# Side-chain changes in a minibinder against a Mycobacteroides PE domain-containing protein

Target, a PE domain-containing protein from Mycobacteroides (possibly a single domain of it): MSWRNTASAEAQEALDTLLSTSIDLAVQNLQKSDSFIPFAVTVNAGQEHSLLSGAGEDAKQTIATLERELASQKDDLAAYALAYDTYVAALGSDAIEVRLQHREGAAMTVHAPYSKRGSIVEVGDLIAQSTTRTIW

Starting design, an 89-residue minibinder: LFIRLRFNPETDDPDDVMDEWLRRVIREQAEEHPRIADVARRMYAIRQAYRRGELSDEEYDQRLRELYASSPKPIGLLFRFFHQFVFGN

Modelled complex:
Amino acid sequence: MSWRNTASAEAQEALDTLLSTSIDLAVQNLQKSDSFIPFAVTVNAGQEHSLLSGAGEDAKQTIATLERELASQKDDLAAYALAYDTYVAALGSDAIEVRLQHREGAAMTVHAPYSKRGSIVEVGDLIAQSTTRTIW
Amino acid sequence: LFIRLRFNPETDDPDDVMDEWLRRVIREQAEEHPRIADVARRMYAIRQAYRRGELSDEEYDQRLRELYASSPKPIGLLFRFFHQFVFGN
């Protein structure tokens, strides 16, 4: 709630779009396999959208590579989402974690708790936490 | 390994975006990641057959599912991600 009130309407819309895109991609892949590879979705000043991913050896290495690549593009990016699979002990649940940042200053981490039975993936209520920007 | 696709959804033709991206992956990954380049070549061939009208929608989808299933798992997931990102399916 409060994090939405500190950003422009355009920034809120961009982050909402990146968030929904990230969750949709993750859920579609969880429906087809036990996991999804970490990825980033971005938008730049020219309104171009990008998907970034890597087939690295493990998730931690892939996330680190994505973070470096996002930082290297900081002069071109308007916003990004970085998404990966995690477990949130406080929730007792697997979750899709999405780290969102906007050039205007908004930064947040969102958890989408989920459960999976075969191809059925159920996503619970999203939990958002304001954070501090890392690349701007 | 790091792979990127960029397009403007308001102005770009998604078929052209995907096929140009596949050609770039084939060219750039052939030496260091030949398995990735091979999956990109197979996907490109399926797409060209589809765009020439040689495959129905159902045959296209089935060929893609078979490609993903026969690929090493991280590679299959990668190409599925990029197809979903461009086409929504």

The site centred on a target strand that included His49, Ser50, Leu51, Leu52 and Ser53. The binder's first strand paired with it through backbone hydrogen bonds from Ile3, Leu5 and Phe7. On one side of this pairing, the binder's fourth helix covered a largely nonpolar surface around target Ile37, Phe39 and Leu51, bordered by Gln28, Asn29 and Lys32. On the other, the binder's N-terminal residues met a target helix bearing Leu66, Glu69 and Gln73.

All structures and binding outcomes described here were computed, not measured. Each step was made on, and compared with, the working design, meaning the best design up to that point.

Step 1. Changing Phe85 to Asn, in the binder's fourth helix, gave a far poorer predicted binder and was discarded. The ring had rested against target His49, Ser50 and Leu51, whereas the variant could not be placed reliably on the target. A small polar amide probably could not replace that broad nonpolar surface.

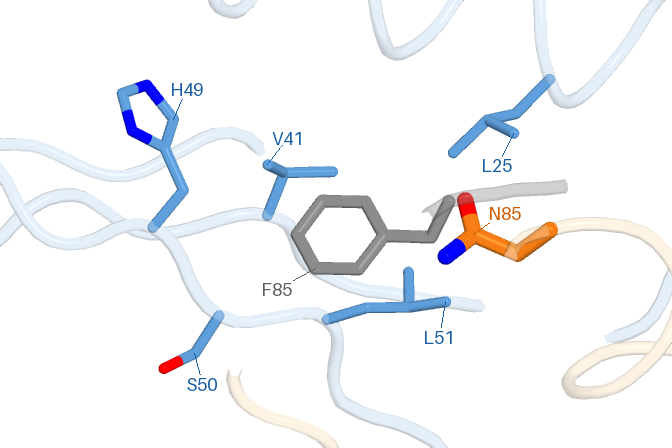
Phe85 to Asn, with the old side chain in gray, the new one in orange, and target Leu25, Val41, His49, Ser50 and Leu51 in blue. Only one of the repeated predictions is pictured each time, with dashes for its possible hydrogen bonds; only those that persist from model to model count as bonds in the text.

Step 2. Phe82 to Met, in the same helix, was predicted to weaken binding, so Phe stayed. Both side chains touched target Leu51. Elsewhere, binder Arg4 lost its hydrogen bond to target Gln73, and binder Arg6 gained one to target Ser50. Flexible methionine may have fitted less snugly in this design than the rigid ring.

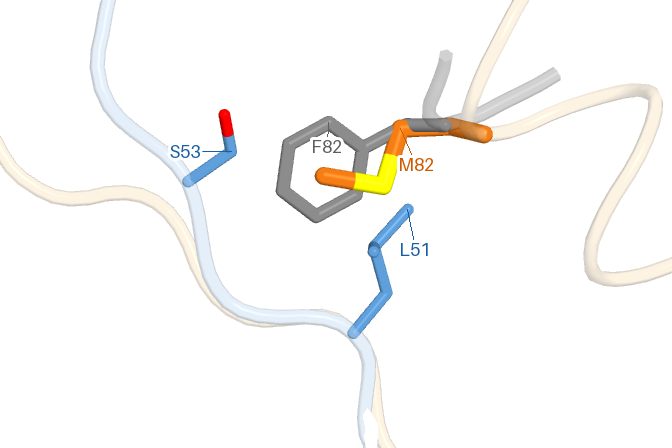
Phe82 to Met beside target Leu51 and Ser53.

Step 3. Phe85 to Leu was predicted to destabilize the complex severely and was rejected. With the ring removed from target His49, Ser50 and Leu51, no dependable binding arrangement emerged. Since leucine is also hydrophobic, the position seemed to need the size or flat shape of phenylalanine as well.

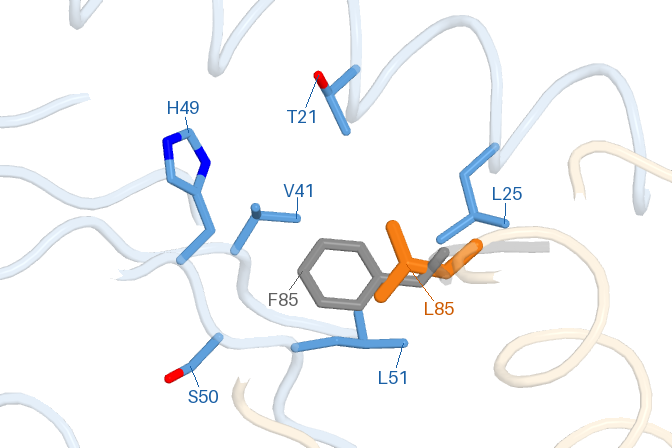
Phe85 to Leu among target Thr21, Leu25, Val41, His49, Ser50 and Leu51.

Step 4. Arg4 to Gln, in the binder's first strand, produced a better predicted binder, which became the working design. Arginine had hydrogen-bonded to target Gln73. Glutamine kept that bond, added one to target Ser50 and lay against Ser50 and Leu52. The shorter, uncharged side chain probably settled more easily on the neighbouring strand.

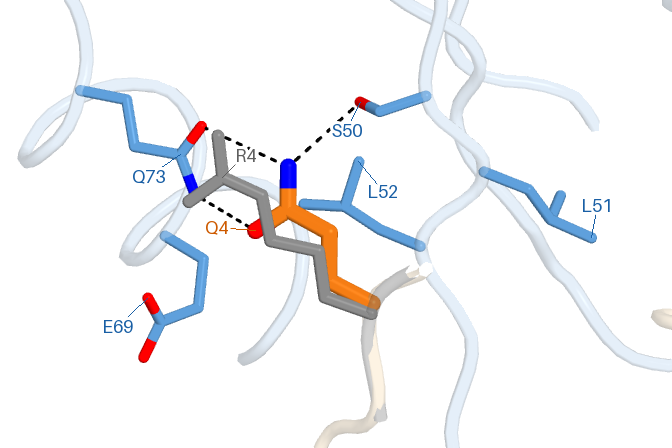
Arg4 to Gln with target Ser50, Leu52, Glu69 and Gln73.

Step 5. Gln4 to Asp left predicted binding about the same, and Gln was retained. Aspartate lost the hydrogen bonds to target Ser50 and Gln73 but still touched Leu52, while binder Arg6 picked up a bond to Gln73. The gain in step 4 may therefore have owed more to the Leu52 contact, or to removing arginine, than to glutamine's hydrogen bonds.

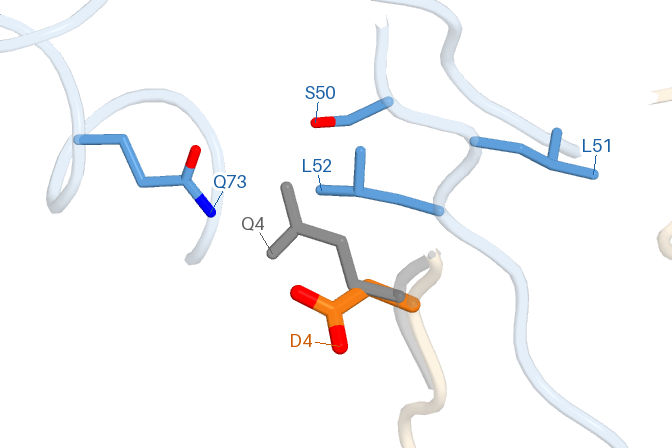
Gln4 to Asp with target Ser50, Leu51, Leu52 and Gln73.

Step 6. Phe82 to Leu and Asn89 to Ile together were predicted to weaken binding, and neither was kept. Leucine still met target Leu51 but no longer reached Ser53. At the binder's C-terminus, asparagine had grazed target Gln28, and isoleucine found no lasting partner. Reduced packing at position 82 was a plausible cause, although the changes were not separated.

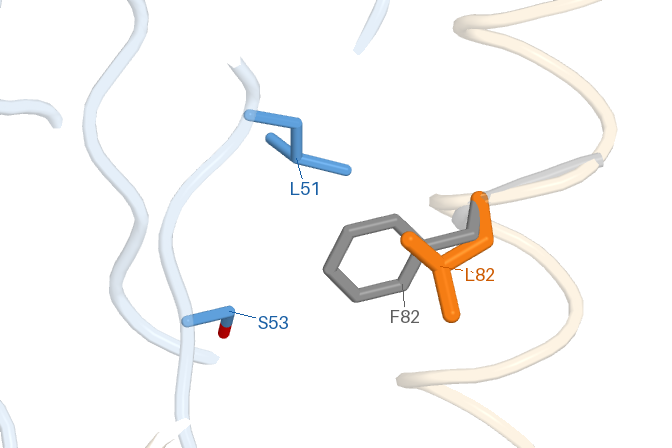
Phe82 to Leu beside target Leu51 and Ser53.

Step 7. Phe2 to Arg, in the binder's N-terminal loop, gave a comparable predicted binder and was not adopted. Phenylalanine had leaned on target Leu52 and Glu69. Arginine gave up Leu52 and formed a salt bridge with Glu69, so the charge pairing may have roughly offset the lost hydrophobic contact.

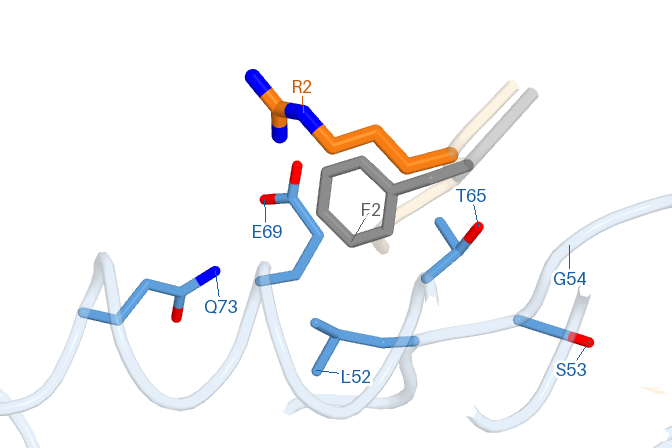
Phe2 to Arg near target Leu52, Thr65, Glu69 and Gln73.

Step 8. Asn8 to Asp, in the loop after the binder's first strand, was predicted to destabilize the complex and was dropped. Both residues only brushed target Gly46, Gln47 and Glu48, so direct contacts did not explain the result. Repulsion between the new negative charge and Glu48 was one possibility.

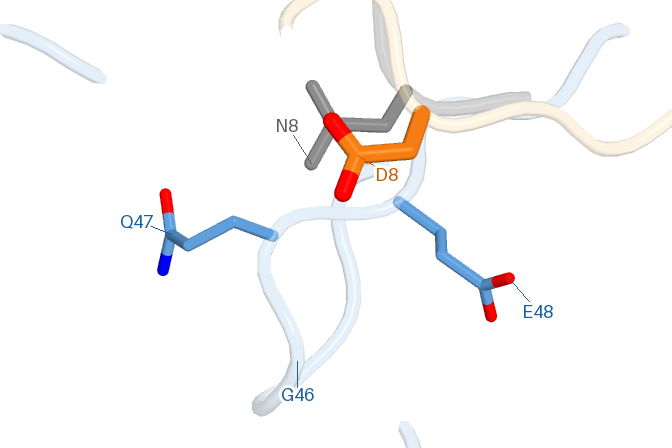
Asn8 to Asp near target Gly46, Gln47 and Glu48.

Step 9. Ile3 to Leu, in the first strand, was predicted to strengthen binding and was carried forward. Either residue made the same backbone hydrogen bond with target Ser53, and the contacts offered no reason for the gain.

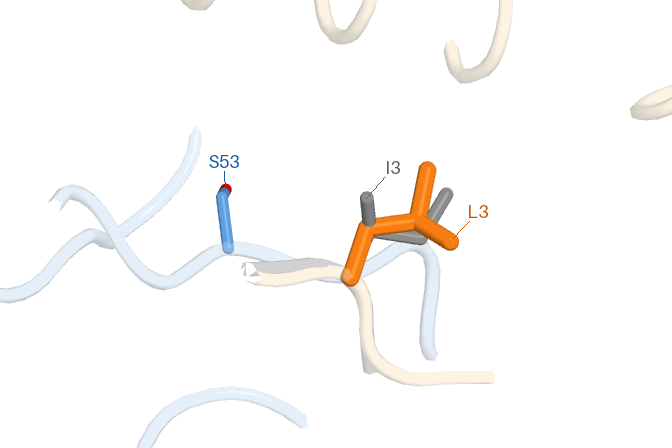
Ile3 to Leu next to target Ser53.

Step 10. Phe85 to Leu, repeated on the current working design, again made a far poorer predicted binder and was rejected. The ring had spanned target Leu25, His49, Ser50 and Leu51, but leucine reached only Leu51. Binder Phe81 also lost target Phe39, and binder Phe82 lost target Ser53, suggesting that the ring helped seat the surrounding helix.

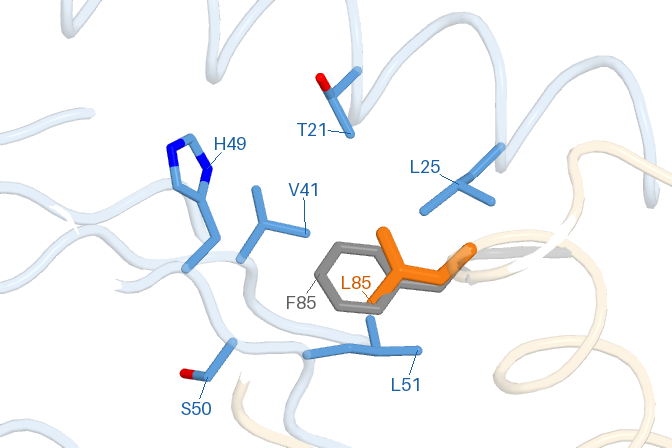
Phe85 to Leu with target Thr21, Leu25, Val41, His49, Ser50 and Leu51.

Step 11. Phe2 to Ile combined with Phe7 to Ile was predicted to stabilize the complex, and both entered the working design. Position 2 kept target Leu52 and exchanged Glu69 for Ser53, Thr65 and Leu66. Position 7 kept its backbone bond with target His49 and now also nestled against that residue. Compact, branched side chains may have fitted the ends of the paired strand better, but neither change could be credited alone.

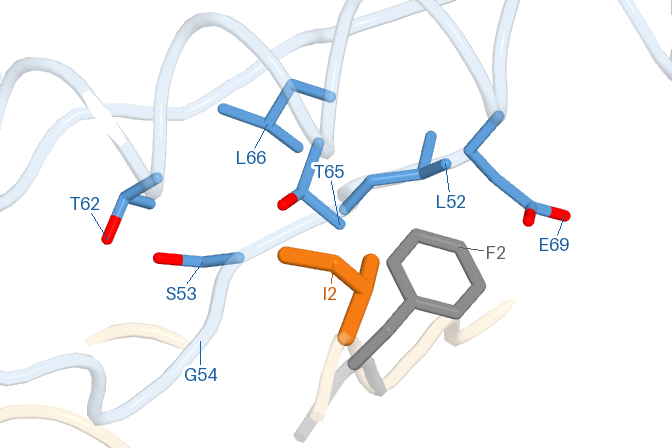
Phe2 to Ile among target Leu52, Ser53, Thr65, Leu66 and Glu69.

Step 12. Ile7 to Arg with Gln84 to Thr made no clear difference to predicted binding, and the pair was set aside. Arginine preserved the backbone bond with target His49 but lost the packing there. In the fourth helix, threonine traded a hydrogen bond to target Asn29 for contact with Leu25 and Gln28. The changes could each have been neutral or could have cancelled.

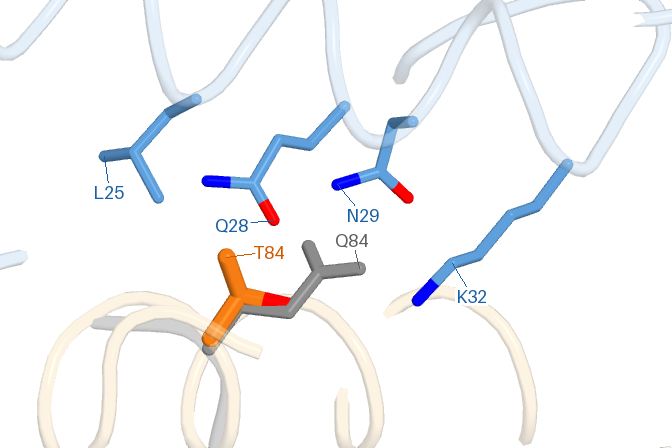
Gln84 to Thr near target Leu25, Gln28, Asn29 and Lys32.

Step 13. Leu3 to Gln yielded a similar predicted binder, so Leu remained. The backbone hydrogen bond with target Ser53 persisted. A polar side chain was probably tolerated because this position engaged the target through its main chain.

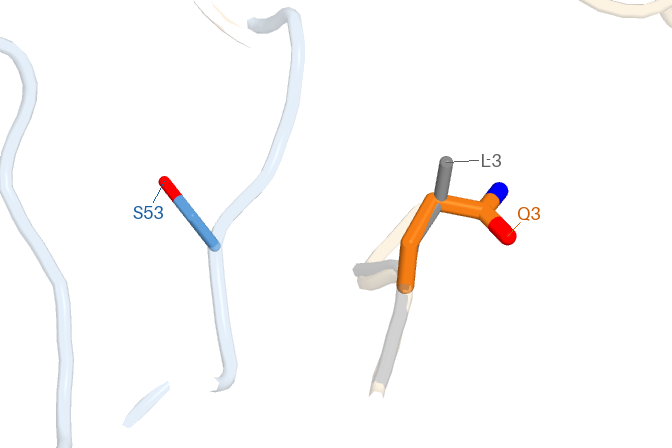
Leu3 to Gln next to target Ser53.

Step 14. Phe81 to Leu, in the fourth helix, was predicted to strengthen binding and joined the working design. Leucine kept the nonpolar target partners Leu25, Ile37, Phe39 and Leu51 while shedding polar Asn29 and Ser53. Binder Leu77 now reached target Ile37, and binder Phe82 reached target Leu52. The smaller side chain may have matched the hydrophobic patch more closely and let its neighbours settle in.

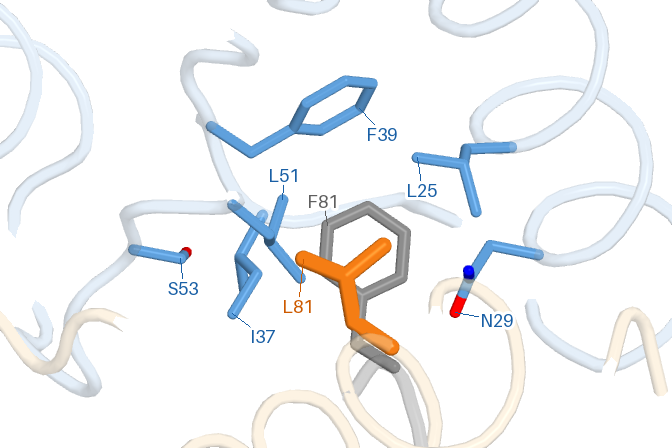
Phe81 to Leu among target Leu25, Asn29, Ile37, Phe39, Leu51 and Ser53.

Step 15. Arg6 to Gln, in the first strand, left predicted binding essentially unchanged and was not kept. Both side chains lay along target Glu48. The starting design's salt bridge to Glu48 was already absent from the working design, which may explain why the charge was dispensable.

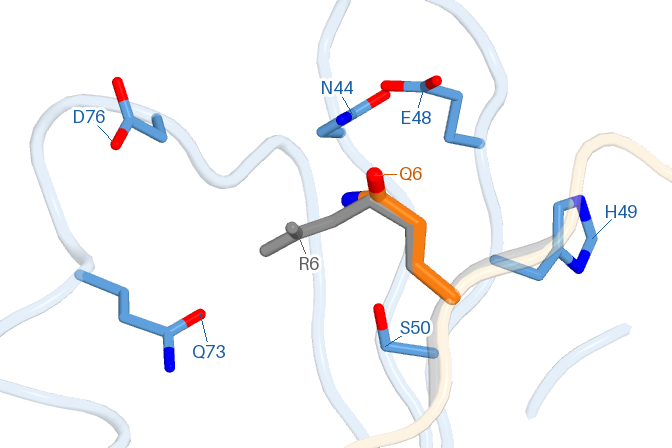
Arg6 to Gln with target Glu48, His49, Ser50 and Gln73.

Step 16. With Pro74 changed to Asn, early in the fourth helix, predicted stability stayed level, and Pro was retained. Asparagine kept proline's contact with target Ala55 and hydrogen-bonded to the backbone of Ala55 and Gly56. Any benefit may have been offset, since binder Leu81 lost target Ile37 and binder Arg80 sat near the like charge of target Lys32.

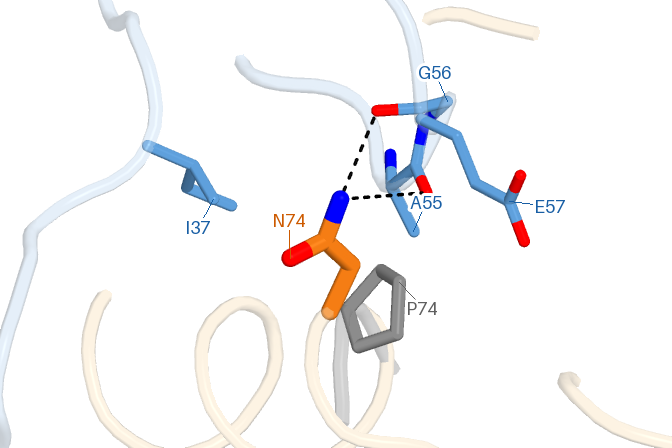
Pro74 to Asn near target Ile37, Ala55, Gly56 and Glu57.

Step 17. Leu3 to Ser was predicted to have little effect on binding and was not adopted. The backbone bond with target Ser53 again survived. Because Leu, Gln and Ser performed alike, the gain in step 9 may have come from removing isoleucine, the only one of these residues branched next to the backbone.

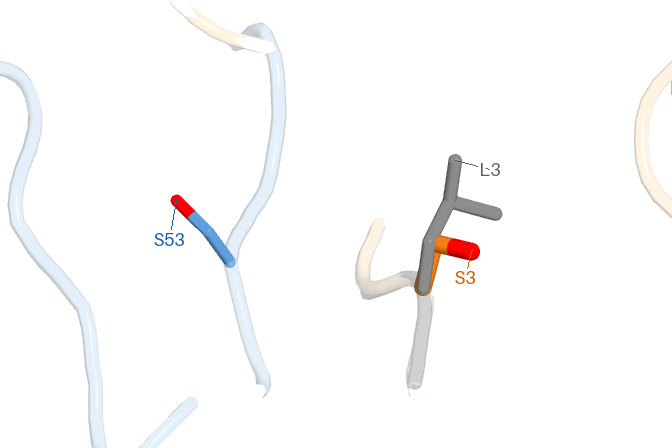
Leu3 to Ser next to target Ser53.

Step 18. Phe82 to Met together with Gln84 to Thr gave a roughly equivalent predicted binder, and the working design stood. Methionine held target Leu51 but lost Leu52, while threonine again exchanged the bond to target Asn29 for contact with Leu25 and Gln28. Methionine alone had been unfavorable in step 2, so either threonine compensated or the intervening changes had made position 82 more tolerant.

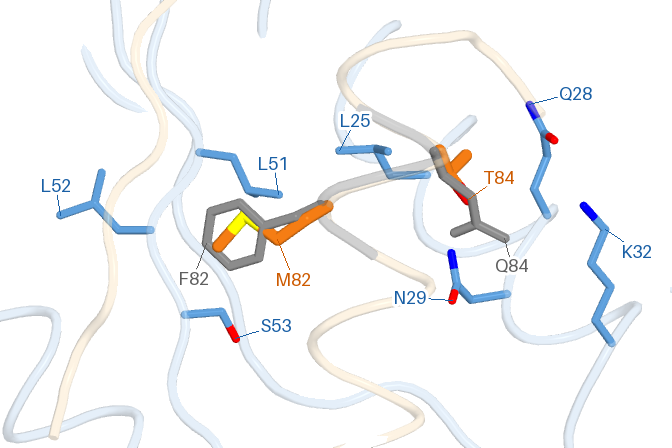
Phe82 to Met and Gln84 to Thr with target Leu25, Gln28, Asn29, Leu51 and Leu52.

The best design overall was the one reached in step 14. It carried Phe2 to Ile, Ile3 to Leu, Arg4 to Gln, Phe7 to Ile and Phe81 to Leu, and it was a far better predicted binder than the start, with a confidently modelled interface.

Final design: LILQLRINPETDDPDDVMDEWLRRVIREQAEEHPRIADVARRMYAIRQAYRRGELSDEEYDQRLRELYASSPKPIGLLFRLFHQFVFGN

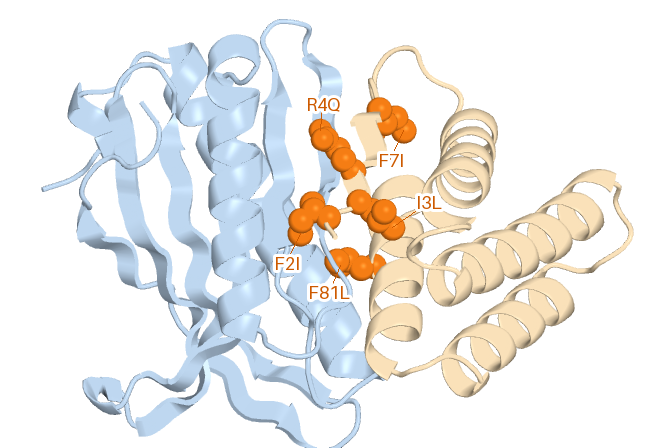
The whole final complex, with the target in pale blue, the binder in pale orange and the side chains that differ from the start as orange spheres.

Against this target, the predictions favored a binder that combined strand pairing with a hydrophobic helix face. Binder positions 3, 5 and 7 supplied the backbone bonds to target Ser53, Leu51 and His49. Position 3 accepted Leu, Gln or Ser, with Ile less favorable. Position 4 favored Gln or Asp, both touching target Leu52, over Arg. Isoleucines at positions 2 and 7 were preferred to phenylalanines as a pair, and position 6 did not need a positive charge.

On the helix, the predictions most strongly favored keeping the aromatic ring of Phe85, which in the final design lay across target Thr21, Leu25, Val41 and His49 through Leu51. Position 81 was better served by the smaller Leu, against target Leu25, Ile37, Phe39 and Leu51, and Phe was the safest choice at position 82. The changes to avoid were a smaller or polar residue at binder position 85 and an acidic one at position 8, near target Glu48. Extra polar links at the rim, whether a salt bridge to target Glu69 or hydrogen bonds to the Ala55 loop, brought no net predicted gain.